Scientist: The target is a bacterial heavy-metal-associated domain-containing protein: MMIQEKFLVGGMTCSACSAHVQKAVEEQAGVQSVSVNLLTNSMKVEFDQNAVSEKEIIAAVEQEGYSSFRQS

The starting antibody Fv, numbered sequentially along each chain, is: VH: EVQLVQSGAEVKKPGASVKVSCKASGYTFTDYRISWVRQAPGQRLEWMGYIDPESGRTKYNEKFTGRVTITRDTSASTAYMELSSLRSEDTAVYYCARDGYDSYYYPIKPFAYWGQGTLVTVSS VL: DIQMTQSPSSLSASVGDRVTITCRASQDLALFINWYQQKPGKAPKLLLYYNSNLESGVPSRFSGSGSGTDYTLTISSLQPEDFATYFCQQFFIVSTTFGGGTKVEIK

Computed backbone of the complex, before any changes:
């Protein structure tokens, strides 16, 4: 089942940071799209909840050195 | 009610190790991370790391890399923090705290629930 | 690493006073800050999270404000049970750090 959720992302200070977050999340199997917003410190992720979990998405962000929390 | 109950105070010599336990109750243990935080006498709180009890995945403060190991036993709803190669400056109260979020509309689940603290004294 | 500088380190106040405590970060936190109360020999107690959100059971006299690098905890009318140490925590990055604390004493 495809769902869309919003996550806060801490630690992004420039466009290179947001690009790293976007790539790390996009590479997770089951993620269909990622839209990172540097100005609001957030991202929207569309994913198949049967293929990838919120925890796995957060872990991918944290492996790059950023913080992340589900917002919605 | 959510409770985190820690093991009792410890007195150790330099070079030894200490393992502190944190037993959780009143919630589903695997739903939230457990963080470990210490406070030396008169000093600020210092985050040591966390564990995700469901996966066993850990993240550590690099200050403690190589000396701290955080583990859990899901059947006992208990997290553990082991600090090795103890020095006198490791004398502190060690806390566990529940970490993560409790609402998907409010992203923070900071340390809302804490253990009572465990005093570890390192002296020669 | 994000350094958190808290001021003042201590203050004396009377019951009923308005008290303000400031936390300054070495970089923009984007509201990723929490506030705690700690009494001697006790674990910290969460007061405010994500800058201005009041934790359940915390009196409304506590409030958080600020942005960027400068954040403030305010107690609108100090009560006898509010004599404690207060500290901030940044969670902008995974390696969370805490302020040095502000001890609030009765005058």
């Amino acid at each position: 089942m495809m769902i869309q959720e919003k996550f806060l992302v801490g630690g992004m200070t420039c466009s290179a940071c947001s690009a790293h977050v976007q790539k790390a999340v996009e590479e997770q199997a089951g993620v269909q799209s990622v839209s990172v917003n540097l100005l609001t410190n957030s991202m929207k992720v569309e994913f198949d909840q049967n293929a990838v979990s919120e925890k796995e998405i957060i872990a991918a962000v944290e492996q790059e050195g950023y913080s992340s929390f589900r917002q919605s | 009610e959510v409770q985190l109950v820690q093991s009792g105070a410890e007195v150790k010599k330099p070079g030894a190790s200490v393992k502190v336990s944190c037993k959780a109750s009143g919630y589903t243990f695997t739903d939230y991370r457990i963080s470990w935080v210490r406070q030396a006498p008169g000093q600020r709180l210092e985050w040591m790391g966390y564990i995700d009890p469901e996966s066993g995945r850990t993240k550590y403060n690099e200050k403690f890399t190589g000396r701290v190991t955080i583990t859990r036993d899901t059947s006992a709803s208990t997290a553990y923090m082991e600090l090795s190669s103890l020095r006198s400056e490791d004398t502190a109260v060690y806390y566990c705290a529940r970490d993560g979020y409790d609402s998907y509309y409010y992203p923070i689940k900071p340390f809302a629930y804490w253990g009572q603290g465990t005093l570890v004294t390192v002296s020669s | 690493d994000i350094q958190m500088t808290q001021s003042p380190s201590s203050l004396s106040a009377s019951v009923g006073d308005r008290v303000t405590i400031t936390c300054r970060a070495s970089q923009d936190l984007a509201l990723f800050i929490n506030w705690y109360q700690q009494k001697p020999g006790k674990a910290p107690k969460l007061l405010l999270y994500y800058n201005s959100n009041l934790e359940s059971g915390v009196p409304s006299r506590f409030s958080g404000s600020g942005s960027g690098t400068d954040y403030t905890l305010t107690i609108s009318s100090l009560q006898p049970e509010d004599f404690a140490t207060y500290f901030c925590q940044q969670f902008f990055i995974v390696s969370t750090t805490f302020g040095g604390g502000t001890k609030v004493e009765i005058k």

Colleague: The structures and binding effects, however plausible, are all computed rather than measured.

Scientist: Does VH Tyr105Arg make the binder stick better to the target?

Colleague: No, predicted binding stays roughly where it was. Neither tyrosine nor arginine at this CDR-H3 position keeps a stable contact with the target, which may be why the added charge matters little. The starting design remains the incumbent.

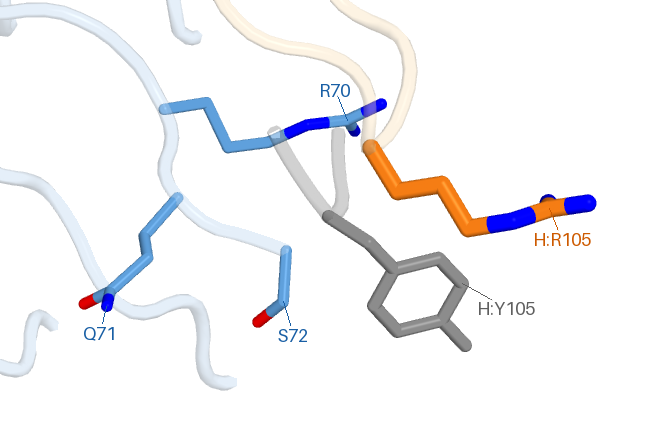
VH Tyr105Arg, with the old side chain in gray, the new one in orange, and target Arg70, Gln71 and Ser72 in blue. Each close-up shows one of several predicted models, with close polar atoms joined by dashes; the text follows the consensus of the predictions, so the two can differ.

Scientist: Is the variant combining VH Tyr105Arg with VL Phe32Trp predicted to be the better binder?

Colleague: Yes, predicted better, and both changes carry forward. In CDR-L1, tryptophan keeps phenylalanine's packing against target Leu8, Val9, Gly10 and Phe69, while trading Asn41 for Ser67. Nearby, VL Ile93 gains a backbone hydrogen bond to target Ser67, and VL Val94 settles against target Gly65, bonding backbone to backbone. Since the arginine did little alone and still lacks a stable contact, the larger ring probably supplies the gain by fitting these strands better.

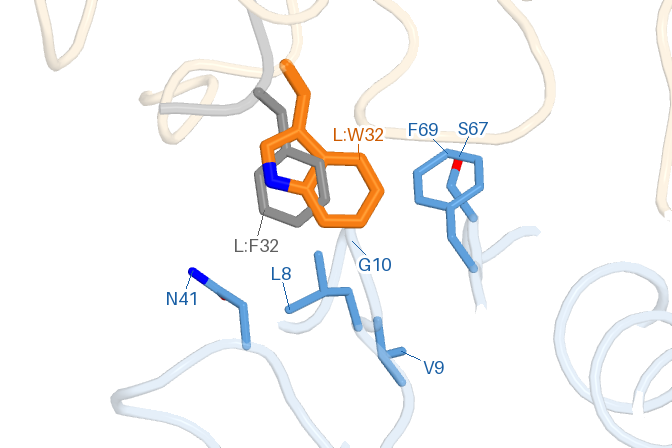
VL Phe32Trp beside target Leu8, Val9, Gly10, Asn41, Ser67 and Phe69.

Scientist: Does VL Trp32Phe with VL Phe92Val enhance affinity over the incumbent?

Colleague: No, predicted affinity is diminished. VL Phe32 loses target Leu8 and Val9. In CDR-L3, Val92 keeps the backbone hydrogen bonds to target Gly11 and Ser67 but stops packing against Gly11. Hydrogen bonds from VH Tyr50 to target Glu62 and VL Ile93 to target Ser67 also disappear. Both smaller side chains seem to cover less surface, and either could be responsible.

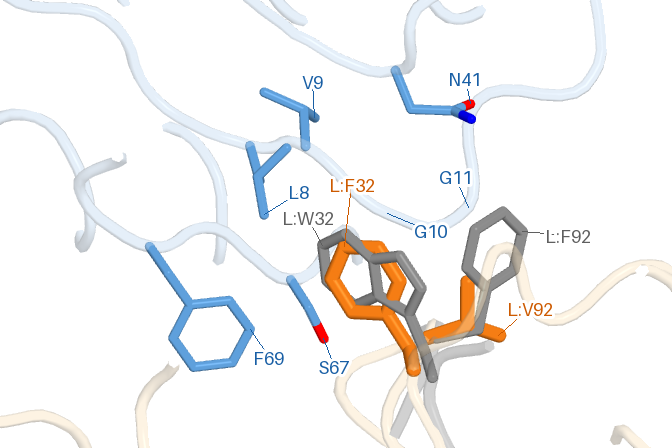
VL Trp32Phe and Phe92Val with target Leu8, Val9, Gly10, Gly11, Ser67 and Phe69.

Scientist: Do VH Tyr104Glu and VL Ile93Asn together cost us anything?

Colleague: Yes, modelled binding falls. VH Tyr104 only grazes target Arg70, whereas the glutamate rests against target Phe69, and VH Glu54 gains packing with target Lys55. However, VL Asn93 loses the backbone hydrogen bond to target Ser67 and keeps only faint contacts. A polar replacement may unsettle CDR-L3, but the two changes cannot be separated.

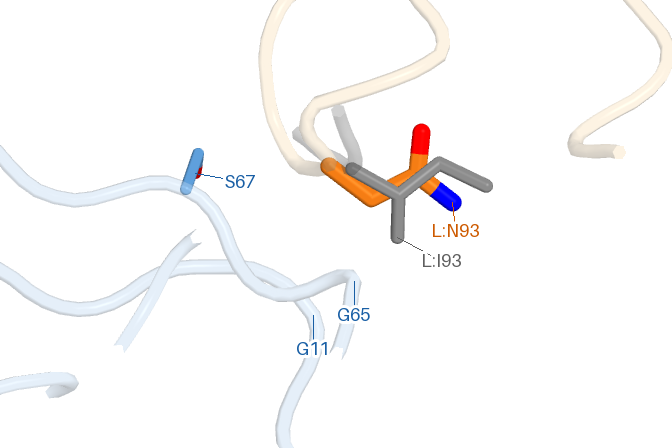
VL Ile93Asn near target Gly11, Gly65 and Ser67.

Scientist: Does VL Val94Leu raise, lower or preserve binding?

Colleague: It lowers predicted binding. This CDR-L3 valine nestles against target Glu62, Gly65 and Tyr66. Leucine keeps only the Glu62 packing and loses the backbone pairing with Gly65, though it makes a backbone hydrogen bond to target Ser67. Elsewhere, VL Phe92 picks up target Asn41, while VH Tyr101 leaves target Lys55. The longer side chain probably fits poorly where the two backbones approach closely.

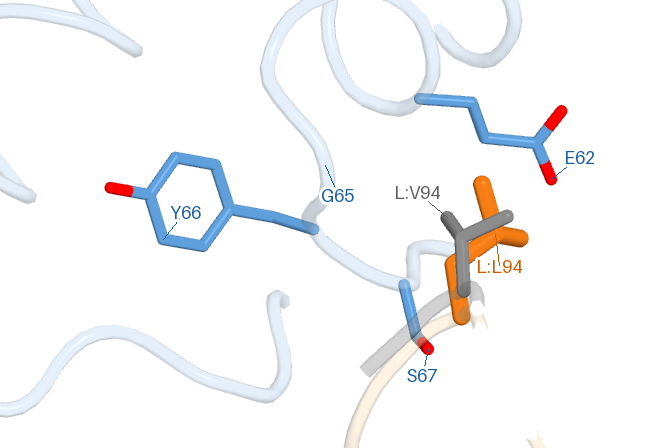
VL Val94Leu with target Glu62, Gly65, Tyr66 and Ser67.

Scientist: With VH Pro53Asp and VL Phe92Ser, is binding tighter or looser than the incumbent's?

Colleague: Far looser, by prediction. In the incumbent, VH Pro53 in CDR-H2 has no lasting target contact, while VL Phe92 lies over target Gly10 and Gly11. The variant cannot be placed reliably on the target, so its contacts are unknown. Removing the aromatic cover could hurt, as could replacing a loop-stiffening proline with a charged residue.

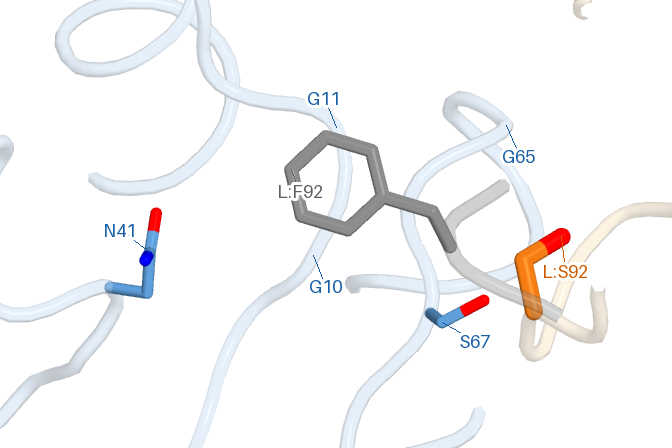
VL Phe92Ser, laid onto the earlier design's pose, with target Gly10, Gly11, Asn41, Gly65 and Ser67.

Scientist: Does pairing VH Arg105Lys with VL Trp32Phe make the binder stick better?

Colleague: No, it makes predicted binding worse. The lysine merely brushes target Arg70, where arginine had no stable contact. VL Phe32 returns to target Asn41 in place of Ser67, and the backbone hydrogen bonds from VL Ile93 to target Ser67 and VL Val94 to target Gly65 vanish. Those bonds arrived with the tryptophan, which suggests that it helps seat CDR-L3.

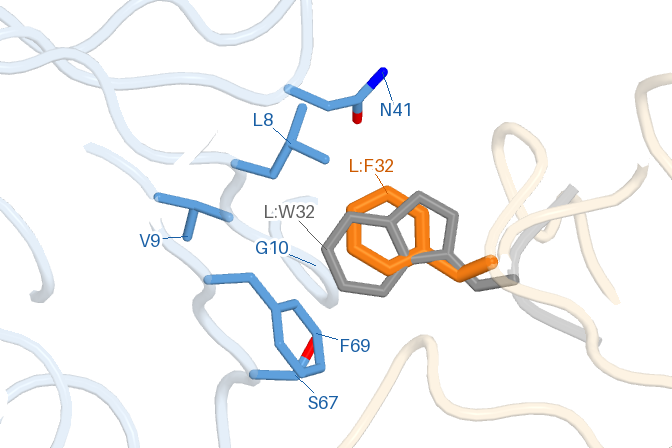
VL Trp32Phe beside target Leu8, Val9, Gly10, Asn41, Ser67 and Phe69.

Scientist: Is the variant with VH Arg33Tyr and VH Ser103Asp predicted to be the better binder?

Colleague: Yes, predicted better, and it becomes the incumbent. In CDR-H1, arginine's salt bridge to target Glu62 gives way to a tyrosine that both hydrogen-bonds to it and packs against it. VH position 103 has no persistent contact before or after.

The surroundings shift too. VH Lys59 bonds to the backbone of target Gln63, and VH Tyr104 meets target Ile58 and pairs backbones with target Arg70. Meanwhile, VH Thr30 and Tyr101 release target Lys55, and Tyr101 also leaves target Ile58. This rearrangement may underlie the gain, but neither change can be credited alone.

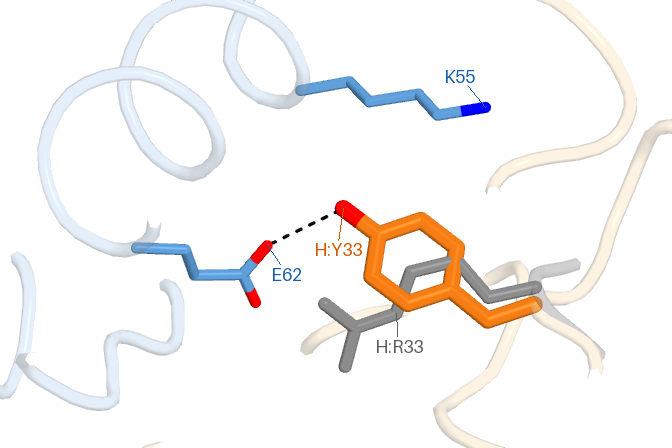
VH Arg33Tyr with target Lys55 and Glu62.

Scientist: Does the variant with VL Ile93Val and VL Val94Asn show enhanced affinity?

Colleague: No, computed affinity is greatly diminished. VL Val93 gains a backbone hydrogen bond to target Ser67, which isoleucine only skims in this incumbent. But VL Asn94 loses the packing with target Tyr66 and the backbone pairing with target Gly65. VH Tyr50 and Lys59 also lose their bonds to target Glu62 and Gln63, respectively. A polar amide probably suits valine's niche poorly, although its effect is not isolated.

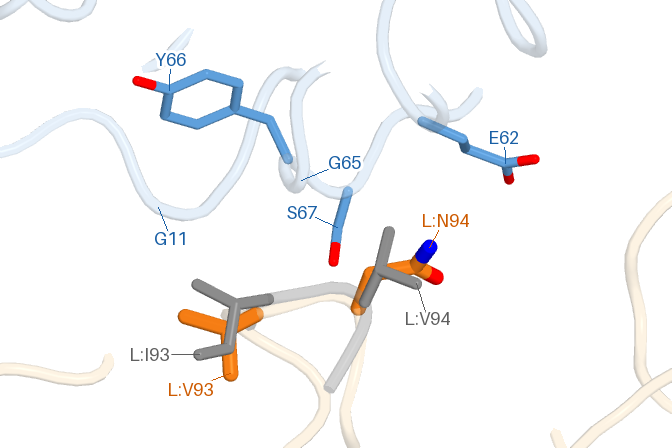
VL Val94Asn and Ile93Val with target Gly11, Glu62, Gly65, Tyr66 and Ser67.

Scientist: Is there any cost to VH Tyr101Phe with VH Tyr106Gly?

Colleague: Yes, some predicted binding is lost. Within CDR-H3, Phe101 turns a glancing contact with target Phe69 into packing, and Arg105 leans against target Arg70. However, VH Gly106 loses tyrosine's backbone pairing with that arginine. Glycine has the atoms for this bond, so its flexibility or missing ring may let the loop drift.

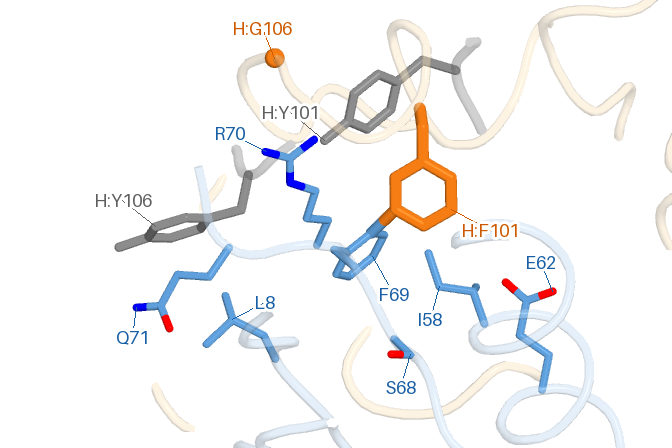
VH Tyr101Phe and Tyr106Gly with target Leu8, Ile58, Glu62, Phe69 and Arg70.

Scientist: Tell me whether VH Tyr106Ser with VL Gln27Tyr raises, lowers or preserves binding.

Colleague: It lowers it in the predictions. The new CDR-L1 tyrosine packs against target Thr13, which glutamine scarcely reaches. VH Ser106, though, loses the backbone hydrogen bond to target Arg70. Two small replacements now lose that bond, suggesting that the ring helps position the backbone, though each comes with another change.

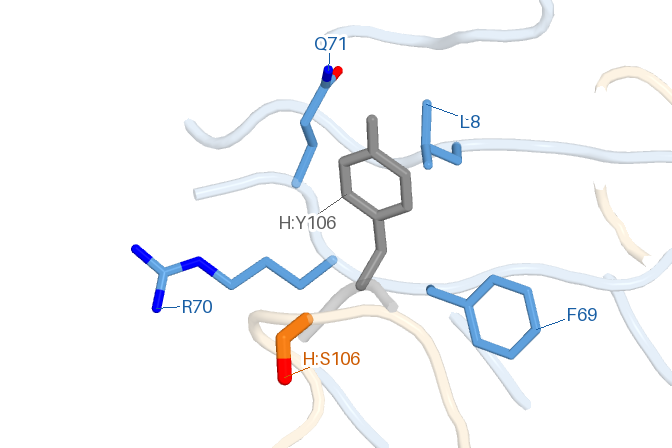
VH Tyr106Ser near target Leu8, Phe69, Arg70 and Gln71.

Scientist: Does the VH Lys59Tyr variant bind more tightly or more loosely than the incumbent?

Colleague: More tightly, as modelled, so the change carries forward. This CDR-H2 position gives up lysine's hydrogen bond to the backbone of target Gln63 and instead lies across target Glu62, Gln63 and Gly65. A broad, rigid ring plausibly covers the end of the helix better than a flexible, charged chain.

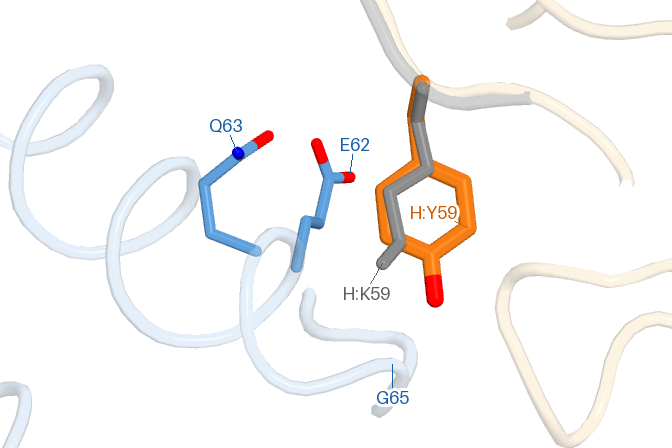
VH Lys59Tyr with target Glu62, Gln63 and Gly65.

Scientist: Does VL Val94Gly help the binder stick?

Colleague: No, it makes predicted binding far worse. Glycine retains the backbone hydrogen bonds to target Gly65 and Ser67 but loses all packing against target Glu62, Gly65 and Tyr66. VH Tyr59 also comes off target Glu62 and Gln63, and VH Arg57 loses its bond to Gln63. Backbone bonds appear insufficient without valine's side chain filling the space.

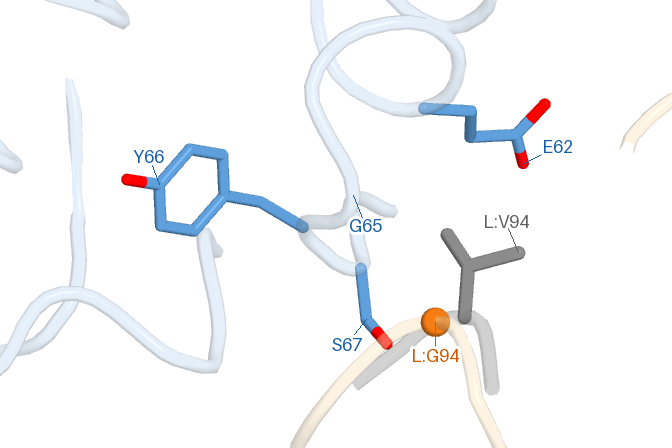
VL Val94Gly with target Glu62, Gly65, Tyr66 and Ser67.

Scientist: Is VH Tyr59Ile with VH Tyr106Ser predicted to give the better binder?

Colleague: No, predicted worse. Isoleucine reaches target Glu62 but not Gln63 or Gly65. Serine loses the packing against target Leu8 and the backbone pairing with target Arg70. VH Tyr33 also stops packing against target Glu62, and VH Arg57 releases target Gln63. Either missing ring could account for the decline.

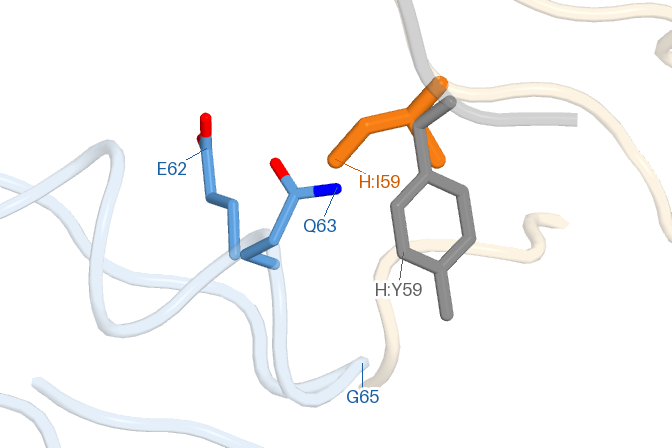
VH Tyr59Ile with target Glu62, Gln63 and Gly65.

Scientist: Does VH Asp52Asn enhance affinity over the incumbent?

Colleague: No, expected affinity is diminished. This CDR-H2 aspartate forms a salt bridge with Lys55 on the target helix, while the similarly sized but neutral asparagine holds no stable contact. VH Arg57 also loses its packing with target Ala59, salt bridge to Glu62 and hydrogen bond to Gln63. The negative charge probably anchors the loop.

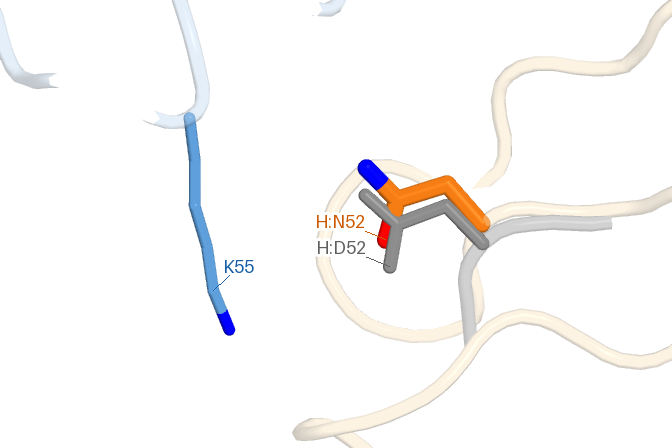
VH Asp52Asn beside target Lys55.

Scientist: Does VH Tyr50Asn cost us anything?

Colleague: No, predicted binding holds, and the incumbent stays. The shorter CDR-H2 side chain loses its hydrogen bond to target Glu62, and VH Arg57 loses its polar links to target Glu62 and Gln63. The contacts do not explain why this costs so little.

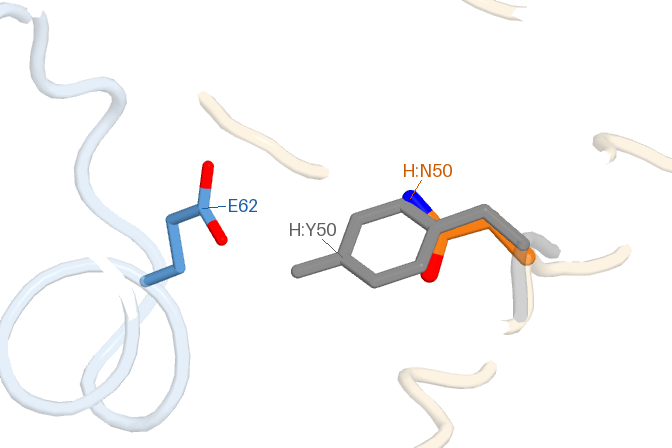
VH Tyr50Asn beside target Glu62.

Scientist: Does VH Arg57Gln raise, lower or preserve binding?

Colleague: It preserves predicted binding, leaving the incumbent in place. Glutamine in CDR-H2 still rests against target Gln63, but loses arginine's hydrogen bond there, along with the packing against target Ala59 and salt bridge to Glu62. VH Thr58 gains a backbone hydrogen bond to target Gln63, while VH Tyr50 loses its bond to target Glu62. The same arginine contacts disappear with VH Asp52Asn, so that variant's decline more likely reflects its missing bridge to target Lys55.

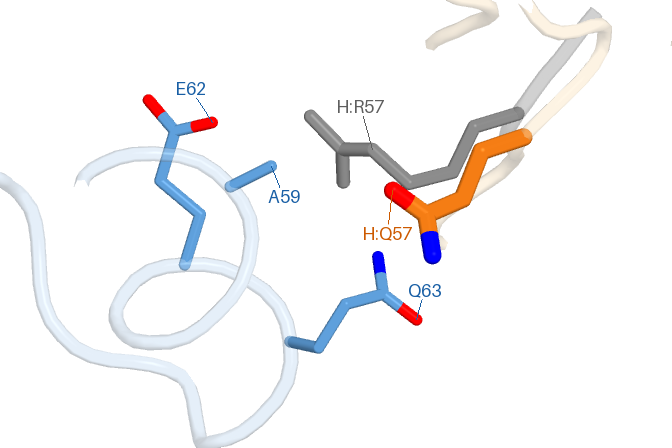
VH Arg57Gln with target Ala59, Glu62 and Gln63.

Scientist: Which design is best overall?

Colleague: The one carrying VH Arg33Tyr, Lys59Tyr, Ser103Asp and Tyr105Arg with VL Phe32Trp. It is predicted to bind far better than the start, with a confidently modelled interface: VH: EVQLVQSGAEVKKPGASVKVSCKASGYTFTDYYISWVRQAPGQRLEWMGYIDPESGRTYYNEKFTGRVTITRDTSASTAYMELSSLRSEDTAVYYCARDGYDDYRYPIKPFAYWGQGTLVTVSS VL: DIQMTQSPSSLSASVGDRVTITCRASQDLALWINWYQQKPGKAPKLLLYYNSNLESGVPSRFSGSGSGTDYTLTISSLQPEDFATYFCQQFFIVSTTFGGGTKVEIK

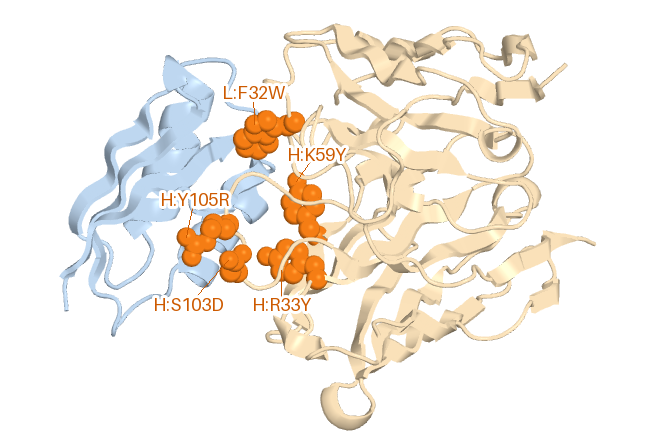
The whole final complex, with the target in pale blue, the binder in pale orange and side chains that differ from the start as orange spheres.

Scientist: What does this target want from a binder?

Colleague: The predictions favor aromatic cover over the target's strands and adjoining loop: tryptophan at VL 32 and, on the evidence of paired changes, phenylalanine at VL 92 and tyrosine at VH 106. These accompany backbone hydrogen bonds to target Gly11, Gly65, Ser67 and Arg70. At VL 94 they favor compact, nonpolar valine against target Glu62, Gly65 and Tyr66.

Along the helix, they favor a negative charge at VH 52 facing target Lys55 and tyrosine at VH 59. Tyrosine at VH 33 also appears to suit target Glu62, though it arrives together with VH Asp103. VH 50 and 57 each tolerate a smaller amide, so a modelled polar contact is not necessarily an important one. The predictions argue against shrinking the key rings, neutralizing VH Asp52, or making VL 94 longer, polar or glycine.